# Tuning a nanobody against an IstB-like protein

The target was an IstB-like ATP-binding protein domain-containing protein from Bacillaceae.

Target sequence: MDQQTQLIQLCKDLRLPSIRKMVQDTSNFNHPNQAYEVLLQVLKQEKADRFIRAKQNRIRAANFPQKKLLDELVEEALPE

Starting nanobody, numbered sequentially rather than by an antibody scheme: EVQLVESGGGLVQAGGSLRLSCVASGITLENRPIAWYRQPPGNERDWVATIFSDNTYYADSVKGRFTVSRDNAKNTLYLQMNSLEPEDTATYYCWDLFTGIWGQGTLVTVSS

Folding the sequences together gives this model.
């Protein structure tokens, strides 16, 4: 399937409108297939990194002192 | 015209460190997406890392061990390689996403 289409969707998911516009026009690259392959690896990693940061923020919020006692029972049952 | 020249390769023992350089001419590296690739002997080129603006991205196999940085005044990209393993043995290349130009490569050999 089309690497350009995957990149456009990743740029939408990551709210990267400048990169989205760049990849929509293949004439921005002398070798668009090679450039798109690298950009796919990069943006997939950025998406995964953002997911990890969001998960860690939720865990920190759940660990306030009184809420921590209740959440500790739940989190012990669901290890990461 | 546009040229990328890698240097800094050599023989290093496992657990050691090495710093590679990629000097650019004909283009300015600032704010330009440049990638590091490596080609192990007898294998295809594998993506290692990319710098895009001020963000850096790494293959899983090198995360935490390799660091990319850029010196805009010298128009040079660096790859700092720590905790080297024998499987890191390869010819290392820098690659410009826009022109599609590769450097000629620098050989890194990691011995046990």
């Amino acid at each position: 399937m089309d690497q350009q289409t995957q990149l456009i969707q990743l740029c939408k998911d990551l709210r990267l409108p400048s990169i989205r516009k760049m990849v929509q026009d293949t004439s921005n690259f002398n070798h668009p297939n090679q450039a798109y392959e690298v950009l796919l690896q990069v943006l997939k990693q950025e998406k995964a990194d953002r997911f990890i940061r969001a998960k860690q923020n939720r865990i920190r919020a759940a660990n306030f002192p009184q809420k921590k006692l209740l959440d500790e029972l739940v989190e012990e049952a669901l290890p990461e | 015209e546009v040229q990328l020249v890698e240097s800094g390769g050599g023989l290093v023992q496992a657990g050691g460190s090495l710093r590679l350089s990629c000097v650019a001419s004909g283009i300015t590296l600032e704010n330009r997406p440049i990638a590091w690739y490596r080609q192990p002997p007898g294998n295809e080129r594998d993506w290692v890392a990319t710098i895009f603006s001020d963000n850096t991205y790494y293959a899983d196999s090198v995360k935490g061990r390799f660091t990319v940085s850029r010196d805009n005044a010298k128009n040079t990209l660096y790859l700092q390689m720590n905790s080297l393993e024998p499987e890191d043995t390869a010819t290392y290349y820098c690659w410009d996403l826009f022109t599609g130009i590769w450097g000629q490569g620098t050989l890194v050999t990691v011995s046990s």

All structures and binding outcomes described here were computed predictions, not laboratory measurements.

## Trial 1: F98L

F98L, in the binder's CDR3 loop, was predicted to be tolerated. It replaced an aromatic ring with a smaller, branched hydrophobic side chain, but neither version could be placed reliably on the target, so there were no contacts to compare. The starting design remained the reference, the best design so far and the base for the next mutation.

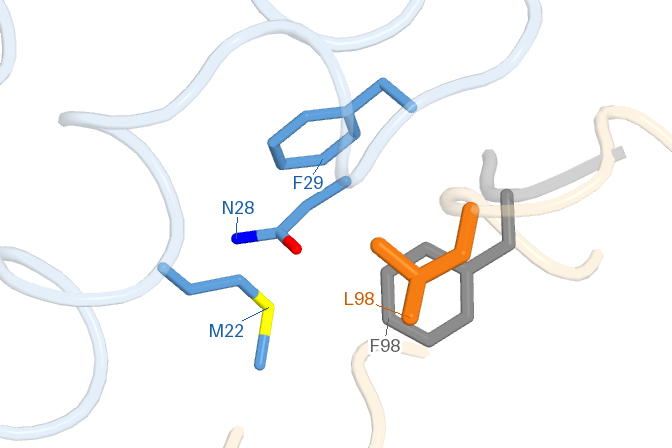
F98L near target Met22, Asn28 and Phe29, with the old side chain in gray, the new one in orange and target residues in blue. The close-ups each come from a single predicted structure, whose polar contacts are dashed; the description keeps to bonds found in a majority of the models.

## Trial 2: A59G

The CDR2 mutation A59G made no appreciable difference to the prediction. Removing alanine's methyl group gives the backbone more freedom, but the binder still had no well-defined position on the target. Ala59 stayed.

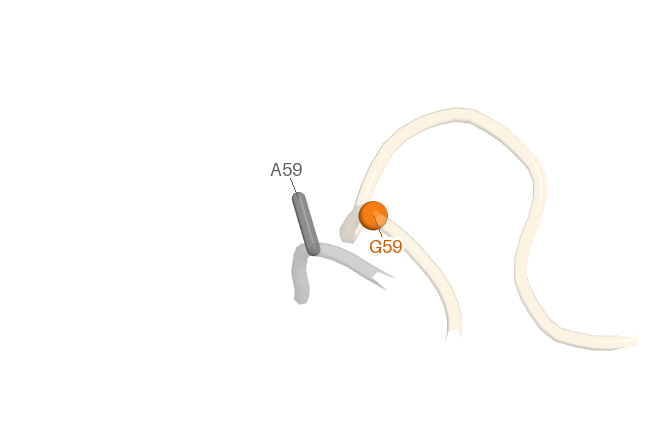
A59G, with no target residue close enough to be drawn.

## Trial 3: Y57H

Y57H, also in CDR2, was predicted to be damaging. Histidine offers a smaller, more polar ring than tyrosine and lacks its hydroxyl. With the docking uncertain both before and after, the decline could not be traced to a particular contact. The reference kept Tyr57.

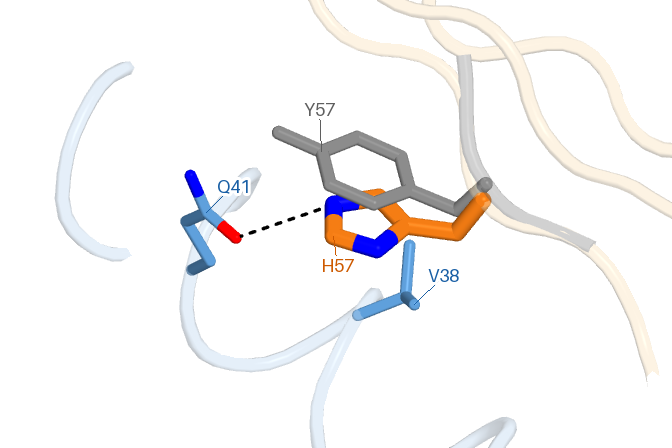
Y57H near target Val38 and Gln41, with the old binder laid onto the new pose.

## Trial 4: T99I

Back in CDR3, T99I was predicted to be tolerated. Isoleucine preserved threonine's branched shape while exchanging its hydroxyl for hydrocarbon. The binding arrangement remained unresolved, and the mutation was not carried forward.

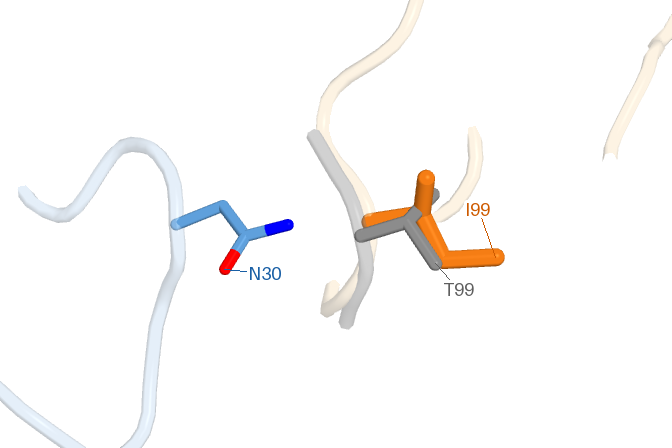
T99I beside target Asn30, with the old binder superimposed on the new pose.

## Trial 5: Y58S

The prediction for Y58S was neutral, although it reduced a large CDR2 aromatic residue to a small polar one. Since neither design docked convincingly, this said little about what Tyr58 might do in a formed interface. The reference did not change.

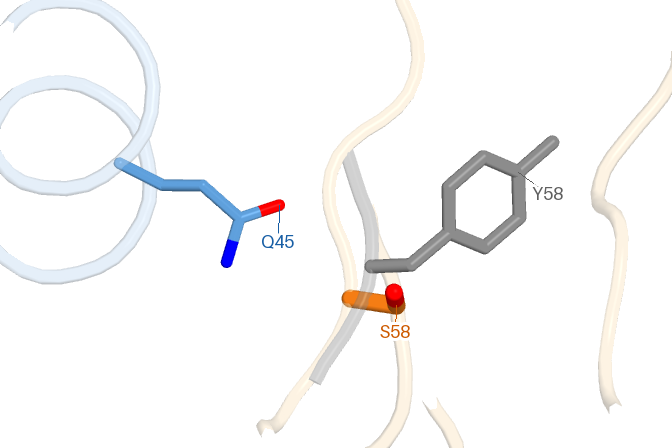
Y58S and target Gln45.

## Trial 6: G100S

Adding a small hydroxyl-bearing side chain to CDR3 with G100S was predicted to be tolerated. Neither glycine nor serine gave a dependable model of the complex, and the starting design continued as the reference.

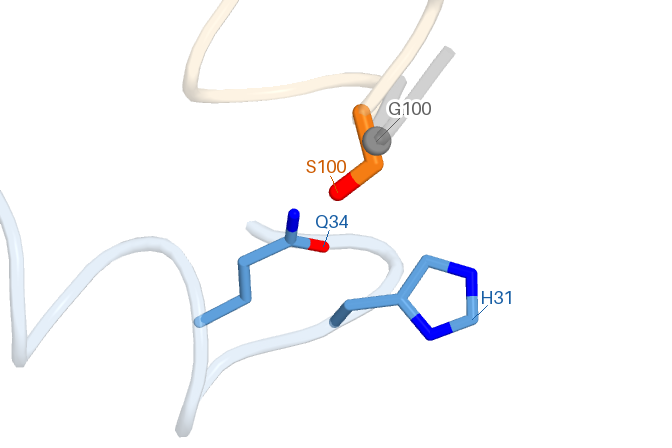
G100S near target His31 and Gln34.

## Trial 7: F98M

F98M was predicted to be strongly advantageous, and it became the new reference. Where Phe98 had left the docking uncertain, the binder now took up a defined position. Its Met98 nestled against target Met22, Asn28 and Phe29, while its backbone formed a hydrogen bond with the backbone of target Asn30.

Hydrophobicity alone seemed insufficient, since leucine had not helped here. Methionine is unbranched and flexible, and may have followed this surface in a way that a rigid ring or a forked side chain could not.

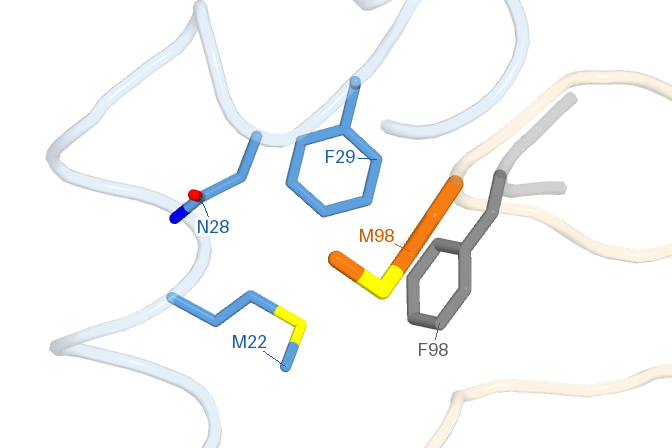
F98M with target Met22, Asn28 and Phe29.

## Trial 8: F52W

Enlarging a CDR2 aromatic residue with F52W was predicted to be damaging. The binder's Phe52 lay against a hydrophobic patch formed by target Ile19, Met22 and Leu39, and Trp52 met the same residues. The larger ring thus found no new partner and was perhaps harder to accommodate. The reference retained Phe52.

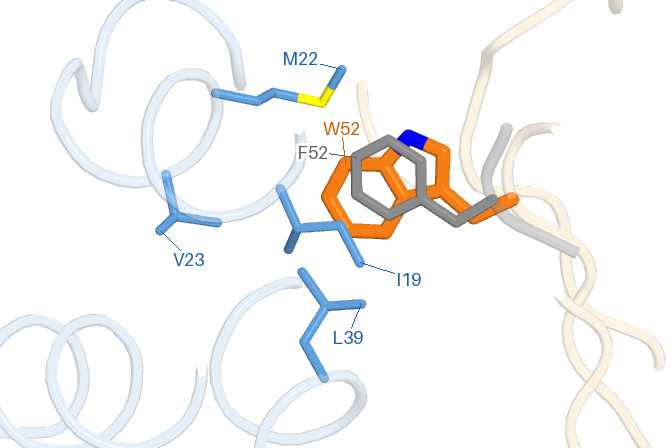
F52W among target Ile19, Met22, Val23 and Leu39.

## Trial 9: T99I

Tried again with Met98 present, T99I was predicted to be damaging and was dropped. Both threonine and isoleucine hydrogen-bonded to target Asn30 through their backbone, so the contacts did not explain the difference. A bulkier, nonpolar group may have been poorly suited to this polar spot, a cost that could have gone unseen in trial 4, when there was no settled interface to disturb.

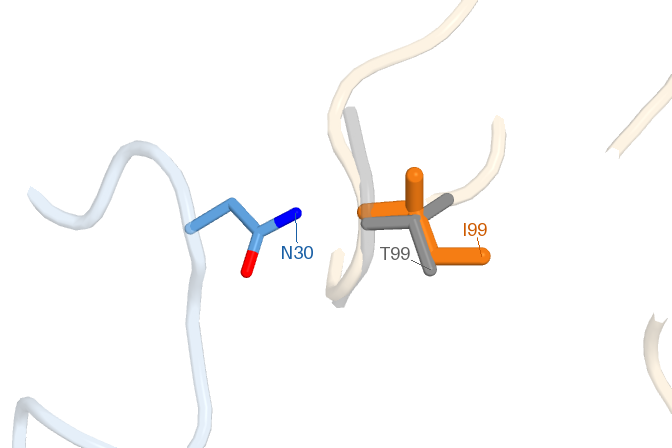
T99I next to target Asn30.

## Trial 10: G100Q

G100Q was predicted to be severely damaging. In the reference, Gly100 only grazed target His31; with glutamine there, the binder could no longer be positioned with confidence. The long amide side chain may have been difficult to fit beside the target loop, though without a reliable structure that remained conjecture. The mutation was discarded.

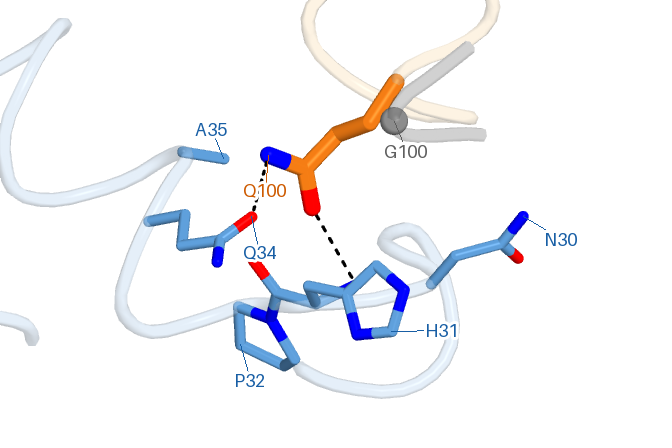
G100Q with target Asn30, His31, Pro32, Gln34 and Ala35.

## Trial 11: G100D

At the same position, G100D was predicted to be advantageous, and it joined F98M in the reference. Glycine's marginal contact gave way to an aspartate that both rested against target His31 and hydrogen-bonded to it. Aspartate is shorter than glutamine, and its carboxylate is a good acceptor for a histidine ring's NH. The position apparently had room for a side chain, provided its length and chemistry matched the neighbor.

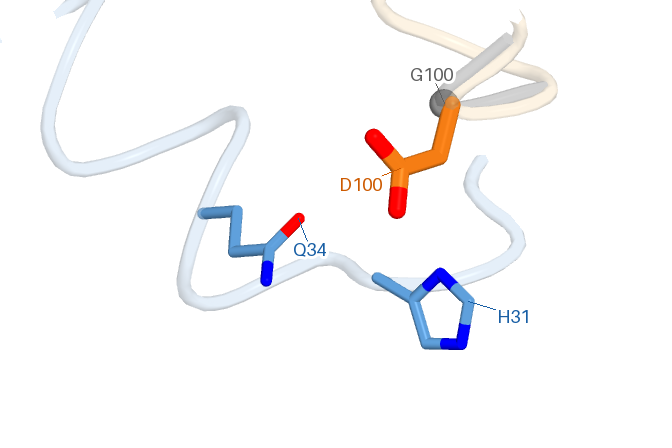
G100D beside target His31 and Gln34.

## Trial 12: S53L

The CDR2 mutation S53L was predicted to be highly damaging and was not kept. The binder's Ser53 made only glancing contact with target Ser18, whereas Leu53 pressed against it. Closer contact did not in itself account for the loss. Possibly, with the binder seated as it was here, leucine put hydrophobic bulk against a small polar residue that offered little in return.

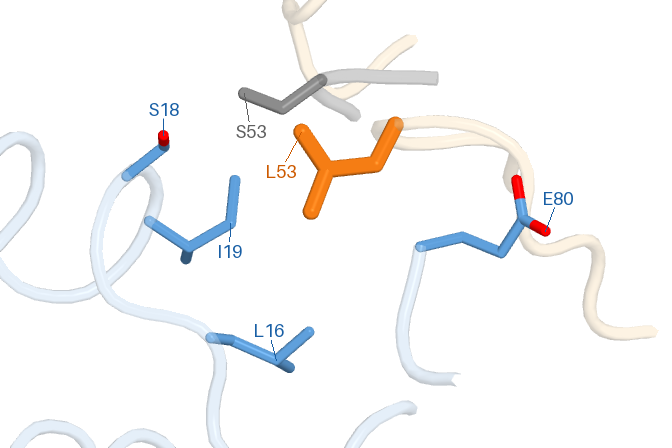
S53L near target Leu16, Ser18, Ile19 and Glu80.

## Trial 13: F52L

F52L was predicted to be advantageous and was carried forward with F98M/G100D. Like phenylalanine, Leu52 contacted target Ile19 and Leu39, but it exchanged Met22 for Leu43.

The effects spread across the interface. Binder Trp47 gained contact with target Gln41, Thr50 with target Val42, and Tyr57 with target Gln45. Meanwhile, Tyr57 left target Leu43, and binder Lys63 lost its salt bridge to target Asp49. With leucine ahead of phenylalanine and tryptophan behind it, a reasonable reading was that less bulk at position 52 let this face of the nanobody settle better along the target helix.

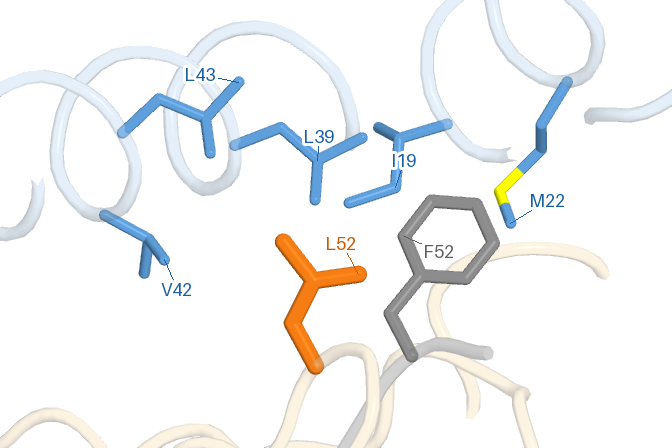
F52L with target Ile19, Met22, Leu39, Val42 and Leu43.

## Trial 14: Y57L

Another aromatic-to-leucine mutation, Y57L, was predicted to be very damaging. The binder's Tyr57 lay across target Val42, Gln45 and Glu46 and hydrogen-bonded to Glu46. Leu57 still reached Val42 and Glu46 but lost both the Gln45 contact and the hydrogen bond.

Elsewhere, binder Trp47 parted from target Gln41, and binder Leu52 from target Leu39 and Leu43, although the Lys63 salt bridge returned. Tyrosine's broad ring and distant hydroxyl probably helped hold the surrounding interface together, an interpretation consistent with the earlier setback from histidine. Tyr57 was retained.

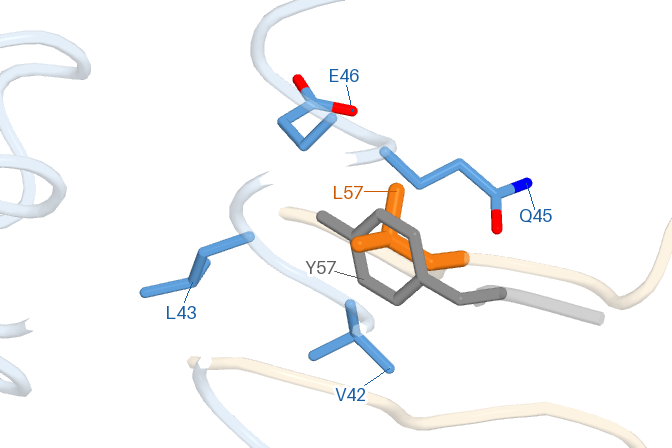
Y57L alongside target Val42, Leu43, Gln45 and Glu46.

## Trial 15: N55R

Introducing a positive charge into CDR2 with N55R was predicted to be tolerated, with no clear gain. The binder's Asn55 scarcely reached target Glu46, while the longer Arg55 lay against it and formed a salt bridge. However, binder Leu52 lost contact with target Leu43. The two effects may have offset each other, or the charge pair may have been worth little in competition with water. Asn55 stayed in the reference.

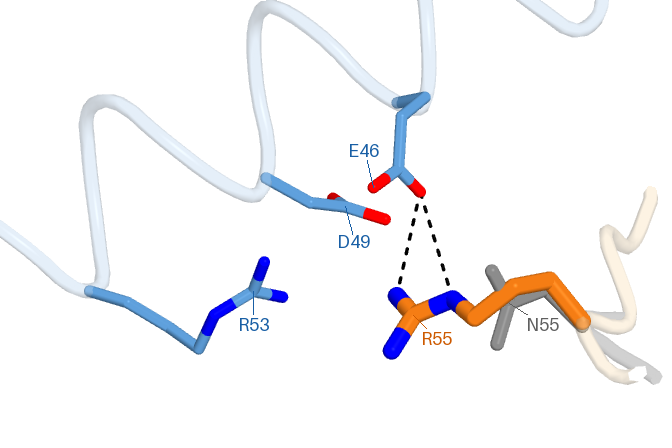
N55R near target Glu46, Asp49 and Arg53.

## Trial 16: S53L

S53L, repeated on the reference containing Leu52, was predicted to be tolerated but was not adopted. Here Ser53 lightly brushed target Ile19, and Leu53 made fuller contact with that residue.

Only F52L separated this background from that of trial 12, where the same mutation had met target Ser18 and fared far worse. The change next door seemed to have given Leu53 a more compatible, hydrophobic partner, enough to remove the penalty without producing a benefit.

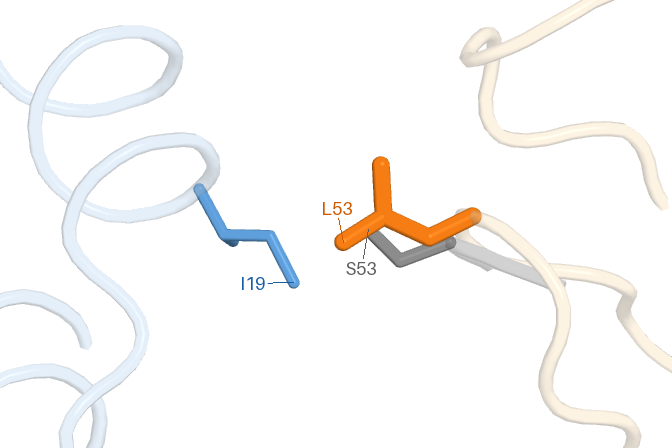
S53L beside target Ile19.

## Trial 17: T99S

Trimming a methyl group from CDR3 with T99S left the prediction essentially unchanged. Ser99 preserved the backbone hydrogen bond to target Asn30, suggesting that threonine's methyl contributed little. Together with the isoleucine result in trial 9, this pointed to a preference for a small polar side chain once the interface had formed. The reference kept Thr99.

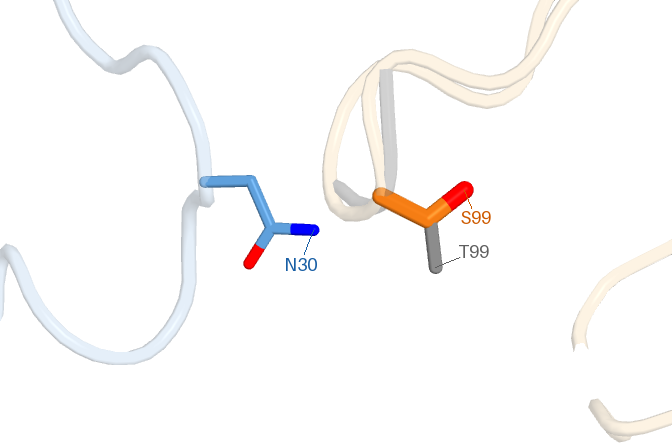
T99S and target Asn30.

## Trial 18: D100S

D100S was predicted to be damaging. Ser100 remained against target His31 but lost aspartate's hydrogen bond to it, bonding to target Gln34 instead. Farther away, binder Trp47 lost contact with target Gln41, and binder Tyr57 lost both its contact with target Gln45 and its hydrogen bond to Glu46. The link from aspartate to His31 may therefore have helped orient the whole binder in a way the substitute bond did not. Asp100 stayed.

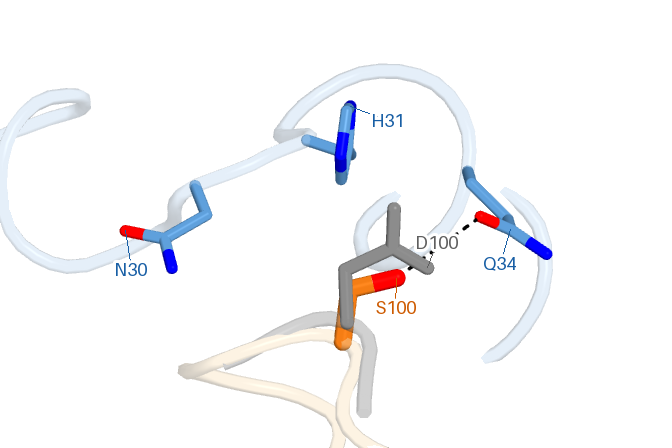
D100S with target Asn30, His31 and Gln34.

## Trial 19: P33L

In CDR1, P33L was predicted to be damaging and was set aside. The binder's Pro33 touched target Met22, and Leu33 extended that contact to Phe29 and Leu39.

Despite this local gain, several changes that had accompanied F52L were reversed. Binder Trp47, Thr50 and Tyr57 lost their contacts with target Gln41, Val42 and Gln45, respectively, while Tyr57 returned to target Leu43 and Lys63 to target Asp49. Leucine's bulk may have tipped the binder back toward its earlier seating, and losing proline's backbone rigidity could also have mattered.

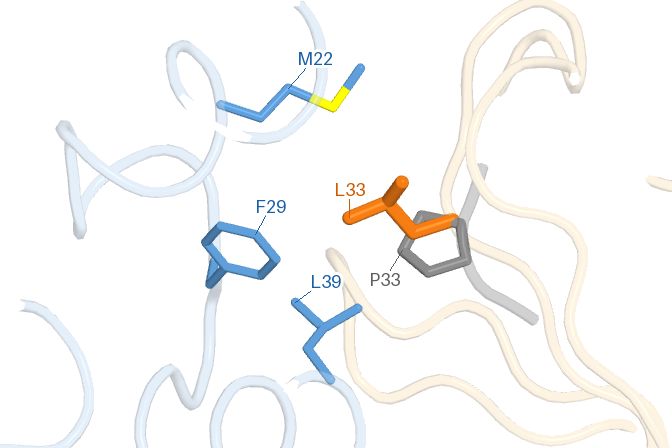
P33L near target Met22, Phe29 and Leu39.

## The final design

The best design overall was F52L/F98M/G100D. It was predicted to bind far better than the starting nanobody, and its interface was modelled with confidence.

Final sequence: EVQLVESGGGLVQAGGSLRLSCVASGITLENRPIAWYRQPPGNERDWVATILSDNTYYADSVKGRFTVSRDNAKNTLYLQMNSLEPEDTATYYCWDLMTDIWGQGTLVTVSS

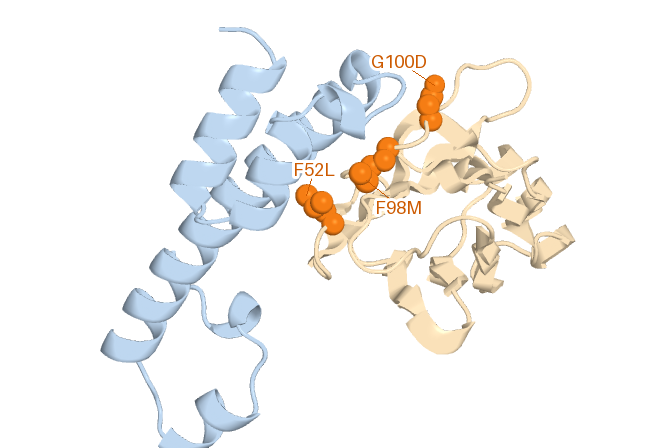
The whole final complex, with the target in pale blue, the binder in pale orange and the side chains changed by F52L/F98M/G100D as orange spheres.

## What this target wants from a binder

The predictions favored a CDR3 fitted closely to the target loop from Phe29 to His31. That meant a flexible, hydrophobic methionine at binder position 98, a small polar threonine or serine at 99, and aspartate at 100 to hydrogen-bond with target His31. The backbones of residues 98 and 99 engaged target Asn30. Nearby, binder Trp95 covered target Gln34 and Val38, and binder Leu97 covered target Ala35, Val38 and Leu39, though neither position was varied.

In CDR2, the preference was for a medium-sized leucine at 52, facing target Ile19, Leu39 and Leu43, and a tyrosine at 57, spanning target Val42, Gln45 and Glu46 and hydrogen-bonding to the glutamate. Binder Trp47, Thr50 and the backbone of Tyr58 added support along the same helix, while a compact Pro33 in CDR1 met target Met22.

The predictions argued against extra bulk at 33 and 52, histidine or leucine at 57, isoleucine at 99, and glutamine or serine in place of Asp100. Leucine at 53 was neutral at best. A new salt bridge or a larger local contact was not enough on its own: the favored design kept CDR3 on the target loop and CDR2 along the helix at the same time.